Researcher: The target is a bacterial CENP-V/GFA domain-containing protein.

Target sequence: MSQSCACSCGESRFAVSGMPITRLLCHCTICQSVCKQPFADVTAWWGGAITLPERHNVQFKKYRAPPALRRGTCGSCGMPVVGFLRLAPFLRLAFVPSANFPDQAALPKPKAHIFYHRRLTDASDNLPKVSGYWPSELTVTKLVMGGMFDATSNA

Starting minibinder: MKKEKLLRIYELIKEAMTRELEKYVRREMKKGKSEKAKEQIIYEKKFQQNFLAIFKENIKKVKK

Co-folded model of the target and the binder:
Amino acid sequence: MSQSCACSCGESRFAVSGMPITRLLCHCTICQSVCKQPFADVTAWWGGAITLPERHNVQFKKYRAPPALRRGTCGSCGMPVVGFLRLAPFLRLAFVPSANFPDQAALPKPKAHIFYHRRLTDASDNLPKVSGYWPSELTVTKLVMGGMFDATSNA
Amino acid sequence: MKKEKLLRIYELIKEAMTRELEKYVRREMKKGKSEKAKEQIIYEKKFQQNFLAIFKENIKKVKK
């Protein structure tokens, strides 16, 4: 079903349909800077799950990190709205801050902390904590893949 | 989803990622070599290899 999501200030609104592939806690320095928080709590989606209005004020910028992620921030408040990763012409992933959802409690639990070597503070939970660039990238890839296959086989 | 259909999707993704990398390499060659471009090419290849390997491993786990 479709949910009405919004940035922190409410101006950049968009629709998200279906269920997320996975949810992660990212401690990388880019996420810290863009979110203005010690880490980013984000959900991963197929790109087709995201519907931006024809007229929107989301400012997209390409960040140099593999894979290259185009991050959209609200043109009014500057807070993150949605990011897109294009793997192929027919295959896009999207990443939406959990805070942009109207009911965060309805979201699945986070699966892991990634880029944990960049953390500003130790996490007290029992979630897996992945440090190092390539181990973190592999973890994201594995979780996105696992979520995709689990959603199709266990629905 | 049947394993056969997933293997077809795998091949389509592999083909698309390979084409995109070839385009990127071609563009960077026209600009002349740079250390940043060489590093980015190596990086994109490693990402592609890891992504495809993990995709294929997940296909193996699917019961018909």

All structures and changes in binding discussed here are computed predictions, not measurements.

What does the binder mutation Lys46→Arg do?

Modeller: Lys46, on the binder's second helix, rests against target Trp134. The variant ranks about the same, so the starting design remains the parent sequence. Arginine touches the same tryptophan, probably because either long, positively charged side chain can lie along its ring.

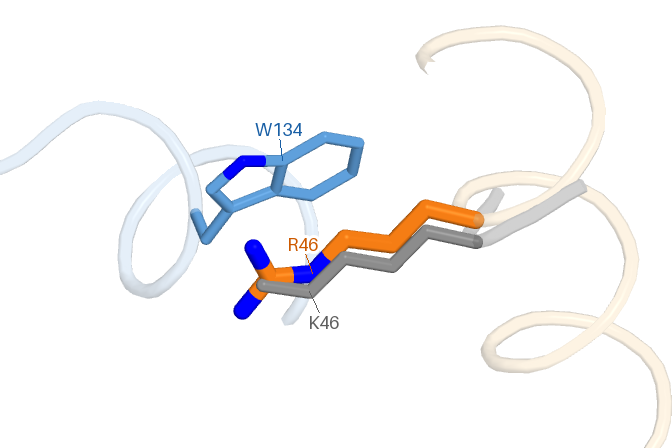
Lys46→Arg beside target Trp134, with the old side chain gray, the new one orange and the target blue. In every panel, a dashed line is a polar contact in that particular model; the text follows the consensus of the predictions, so the two can differ.

Researcher: What about Ala16→Met + Tyr43→Val + Phe51→Ser + Phe55→Val?

Modeller: Ala16 touches target Ala88, while Tyr43 contacts target Pro66 and Trp134 and hydrogen-bonds to Tyr133. Phe51 meets target Leu87 and Met145, and Phe55 meets target Met145 and Phe149. This variant ranks far lower and is dropped. No reliable binding pose emerges. Removing three aromatic rings plausibly hollows out the interface, though no single mutation can be blamed.

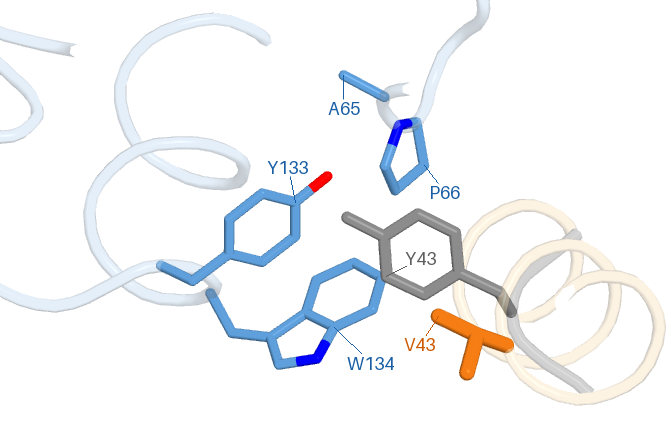
Tyr43→Val overlaid on the parent pose, near target Pro66, Tyr133 and Trp134.

Researcher: And Glu20→Ile + Gln40→Met + Ile59→Asn + Val62→His?

Modeller: Glu20 has no consistent partner, Gln40 grazes target Arg64, and Ile59 and Val62 both lean on target Phe149. Predicted affinity decreases sharply, so the parent sequence stays. The binder cannot be placed with confidence. Putting more polar side chains around that hydrophobic ring may be part of the cause.

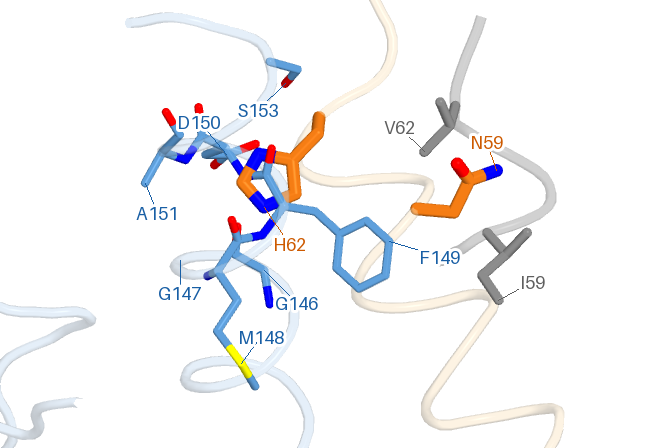
Ile59→Asn + Val62→His overlaid on the parent pose, near target Met148, Phe149 and Asp150.

Researcher: How does Lys36→Glu + Tyr43→Phe + Asn50→Tyr + Val62→Ile fare?

Modeller: Lys36 brushes target Arg64, Tyr43 hydrogen-bonds to target Tyr133, Asn50 touches target Leu138, and Val62 touches target Phe149. The combination is far inferior by the score and is set aside. Its pose is uncertain. Phenylalanine lacks the hydroxyl for that hydrogen bond, and tyrosine might crowd position 50, but these effects cannot be separated from the other mutations.

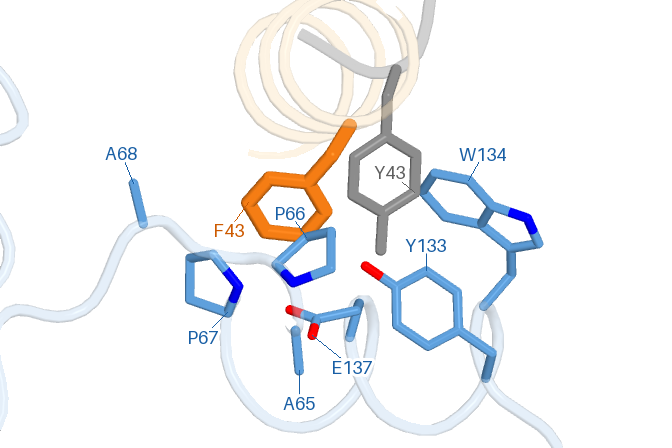
Tyr43→Phe among target Pro66, Tyr133, Trp134 and Glu137.

Researcher: What happens with Phe47→Ala alone?

Modeller: Phe47, midway along the second helix, sits against target Pro67 and Leu87. The variant ranks far worse, and phenylalanine stays. No dependable complex is predicted. Alanine's methyl group presumably cannot fill the space the ring occupies between those two nonpolar residues.

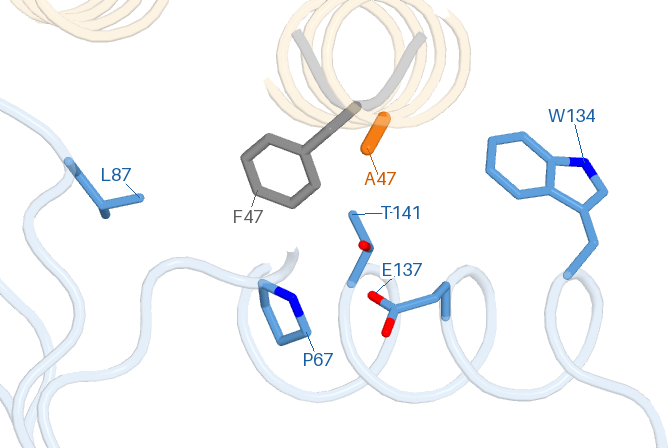
Phe47→Ala with target Pro67, Leu87 and Trp134.

Researcher: What about Lys2→Arg + Leu6→Ala + Ile13→Thr + Met17→Phe?

Modeller: Lys2, near the binder's N-terminus, makes no lasting contact. On the first helix, Leu6 meets target Phe149, Ile13 meets target Phe90 and Leu91, and Met17 only skims target Leu87. This variant ranks higher and becomes the parent sequence.

Arg2 remains unengaged, Ala6 still reaches Phe149, and Thr13 keeps Phe90 but not Leu91. Phe17 now settles against Leu87. Elsewhere, binder Met1, Gln40 and Phe51 gain contacts with target Phe149, Ala65 and Leu91, respectively. Two smaller side chains and a new ring may let the helices seat more closely, but the credit belongs to the set.

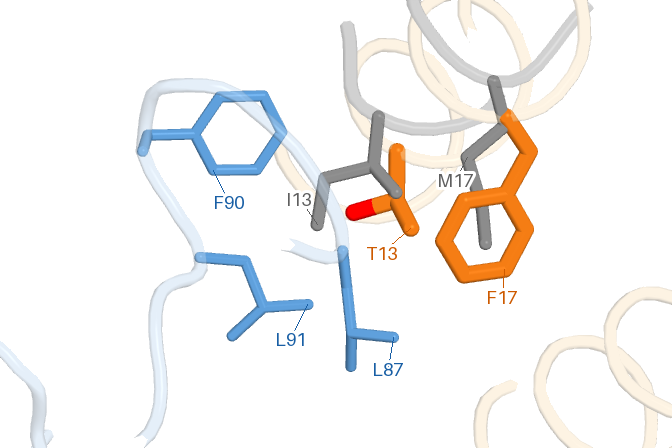
Ile13→Thr + Met17→Phe beside target Leu87, Phe90 and Leu91.

Researcher: What does Met1→Ser + Phe51→Leu do?

Modeller: Met1 lies against target Phe149 and Thr152, and Phe51 nestles among target Leu87, Leu91, Thr141 and Met145. Modelled affinity decreases greatly, and neither mutation is kept. There is no trustworthy pose to inspect. Leucine may be too small to bridge the target's strand and helix as the ring does, and serine also gives up nonpolar surface.

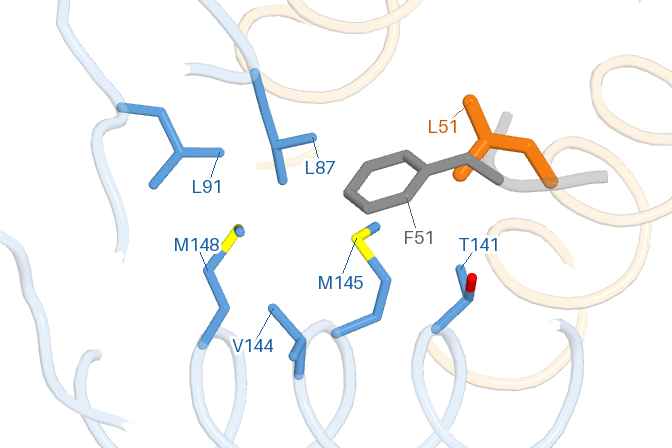
Phe51→Leu among target Leu87, Leu91, Thr141 and Met145.

Researcher: And Phe55→Tyr + Asn58→Leu?

Modeller: Both original residues touch target Met145 and Phe149, and Phe55 also reaches target Met148. The pair ranks far lower, leaving the parent sequence unchanged. Those contacts survive, and Tyr55 adds target Phe90. The first helix gains contacts along target residues 88 to 90, but binder Ala6 loses Phe149 and Phe17 loses target Leu87. A hydroxyl in this oily patch might displace the binder, although the leucine could also be responsible.

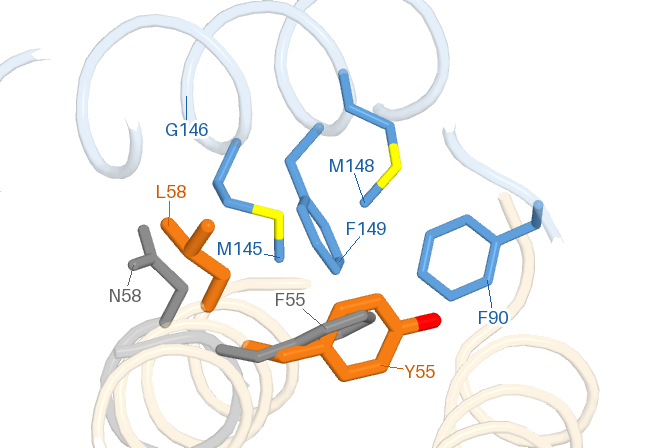
Phe55→Tyr + Asn58→Leu with target Phe90, Met145, Met148 and Phe149.

Researcher: How about Lys23→Leu + Lys46→Phe?

Modeller: Lys23 has no regular target contact, and Lys46 lies on target Trp134. By the score this variant is far inferior, so both lysines stay. Its placement is unresolved. Since arginine is tolerated at 46, that site may prefer a flexible, positive side chain, but the mutation at 23 clouds that inference.

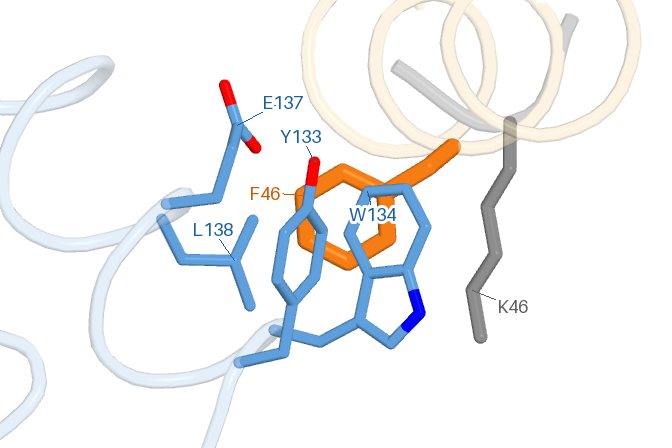
Lys46→Phe overlaid on the parent pose, near target Trp134, Glu137 and Leu138.

Researcher: What comes of Met1→Thr + Lys23→Tyr + Gln40→Ser + Phe47→Tyr?

Modeller: Met1 touches target Phe149 and Thr152, Lys23 is free, Gln40 meets target Ala65, and Phe47 contacts target Pro67, Leu87, Trp134 and Glu137. The variant ranks worse and is not carried forward. Thr1, Tyr23 and Ser40 hold no stable contacts. Tyr47 hydrogen-bonds to the Leu87 backbone but leaves Pro67, while binder Leu12 and Phe17 lose target Phe90 and Leu87. The new bond and added contacts with target Ala88 apparently do not repay the lost packing.

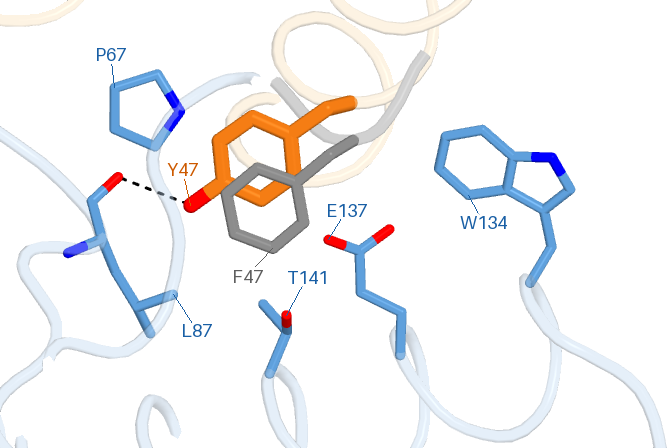
Phe47→Tyr with target Pro67, Leu87, Trp134 and Glu137.

Researcher: And Met1→Asp by itself?

Modeller: That replaces the methionine resting on target Phe149 and Thr152. Predicted affinity decreases, so Met1 stays. Aspartate finds no steady partner, and binder Gln40 and Phe55 lose target Ala65 and Met148. A short, charged side chain seems poorly suited to covering this hydrophobic end of the target helix.

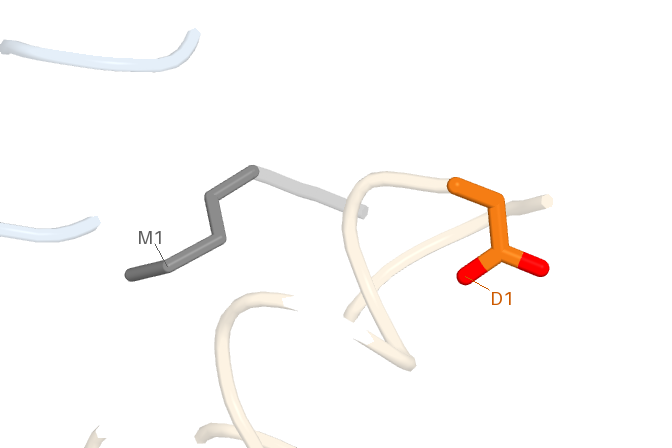
Met1→Asp, with the parent binder overlaid on the variant's pose.

Researcher: What does Asn58→Trp do?

Modeller: Asn58, late in the second helix, contacts target Met145 and Phe149. The variant ranks much worse and is discarded. Tryptophan keeps both and adds target Gly146, and contacts appear elsewhere with target Pro89 and the Pro66 backbone. However, binder Ala6, Phe17 and Phe47 lose target Phe149, Leu87 and Pro67, respectively. The bulky double ring may lever the binder out of its seat.

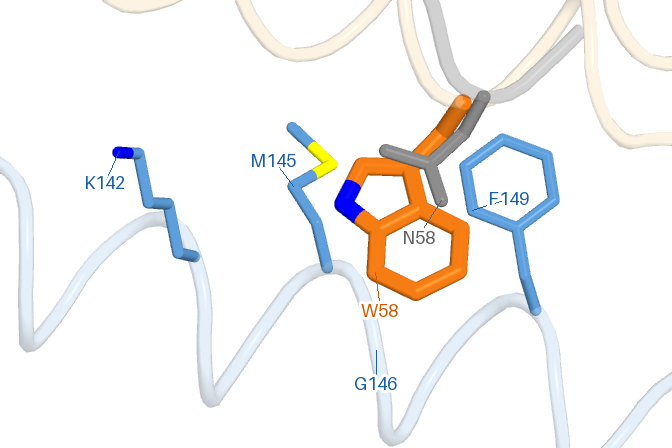
Asn58→Trp beside target Lys142, Met145, Gly146 and Phe149.

Researcher: What about Asn58→Phe + Val62→Ala?

Modeller: Asn58 touches target Met145 and Phe149, and Val62, in the binder's tail, shares Phe149. The pair is superior by the score and becomes the parent sequence. Phe58 covers target Met145, Gly146 and Phe149, Ala62 retains Phe149, and binder Met1 gains a backbone-to-backbone hydrogen bond with it.

Glycine has no side chain, so it may leave a hollow that fits a single ring. Tryptophan reaches the same residues, but here no other contacts are lost. The smaller Ala62 could also be making room.

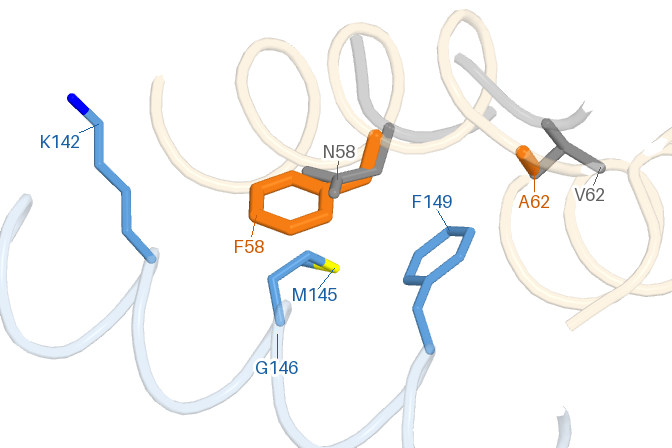
Asn58→Phe + Val62→Ala beside target Met145, Gly146 and Phe149.

Researcher: How does Glu20→Val + Phe58→Met fare?

Modeller: Glu20 now forms a salt bridge with target Arg86, and Phe58 spans target Met145, Gly146 and Phe149. This variant ranks lower, so the parent sequence holds. Met58 keeps the same partners, but valine cannot form the salt bridge, and binder Leu12 slips off target Phe90. Losing either the charge pair or the ring could account for the result.

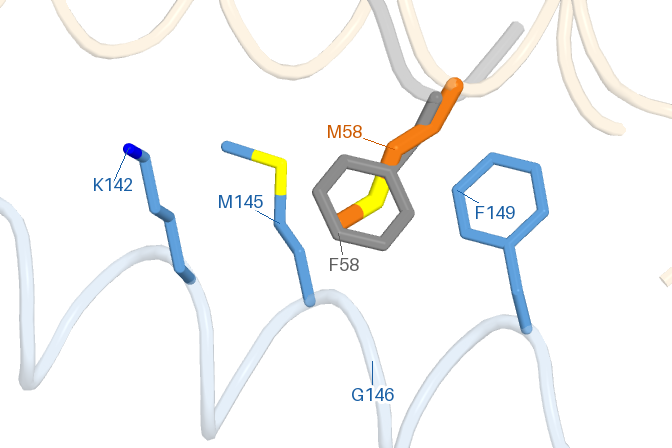
Phe58→Met with target Lys142, Met145, Gly146 and Phe149.

Researcher: And Glu44→Tyr?

Modeller: Glu44, on the second helix, touches Pro66 in a target loop. Computed affinity increases, and the mutation joins the parent sequence. Tyr44 lies against both target Pro66 and Pro67. Aromatic faces stack well on proline rings, which likely explains the gain. It comes despite binder Lys23 now sitting near the similarly charged target Arg86.

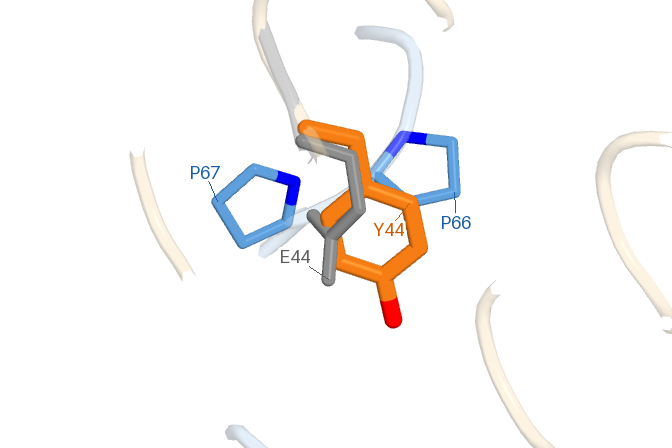
Glu44→Tyr beside target Pro66 and Pro67.

Researcher: What happens with Phe58→Met alone?

Modeller: Phe58 still covers target Met145, Gly146 and Phe149. The variant ranks worse, so phenylalanine is retained. Methionine keeps Met145 and Phe149 but misses Gly146. With the mutation isolated, the result suggests that a flat ring of this size fills the site better than a flexible chain.

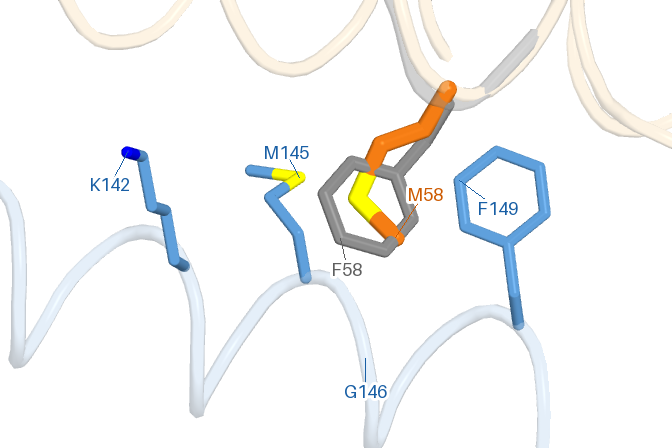
Phe58→Met near target Met145, Gly146 and Phe149.

Researcher: Which design is best overall?

Modeller: It carries Lys2→Arg + Leu6→Ala + Ile13→Thr + Met17→Phe + Glu44→Tyr + Asn58→Phe + Val62→Ala. It ranks far higher than the starting design, and its interface is predicted with confidence.

Final sequence: MRKEKALRIYELTKEAFTRELEKYVRREMKKGKSEKAKEQIIYYKKFQQNFLAIFKEFIKKAKK

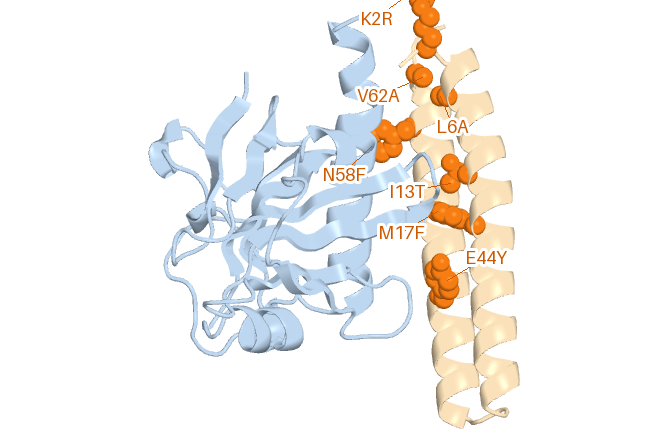
The whole final complex, with the target pale blue, the binder pale orange and side chains that differ from the start as orange spheres.

Researcher: What does this target want from a binder?

Modeller: The predictions favor a hydrophobic, aromatic face on the binder's second helix. Phe47 and Tyr44 cover the target's Pro66–Pro67 loop, with Phe47 also reaching target Leu87 and Trp134. Binder Phe51, Ile54, Phe55, Phe58 and Ile59 follow the target helix from Thr141 to Phe149, and binder Met1 covers its end. Single mutations support Met1, Tyr44, Phe47 and Phe58; the others rest on contacts or combined mutations.

Around that core, the predictions accept lysine or arginine at binder position 46, against target Trp134. They favor Phe17 with smaller residues at 6 and 13, alanine at 62 alongside Phe58, and possibly Glu20 opposite target Arg86, though none of these is isolated.

They disfavor alanine at 47, aspartate at 1, tryptophan or methionine at 58, and combinations that shrink the core rings or make the hydrophobic face more polar. Added contacts alone are a poor guide, since several variants gain some while disturbing existing packing, and rank lower.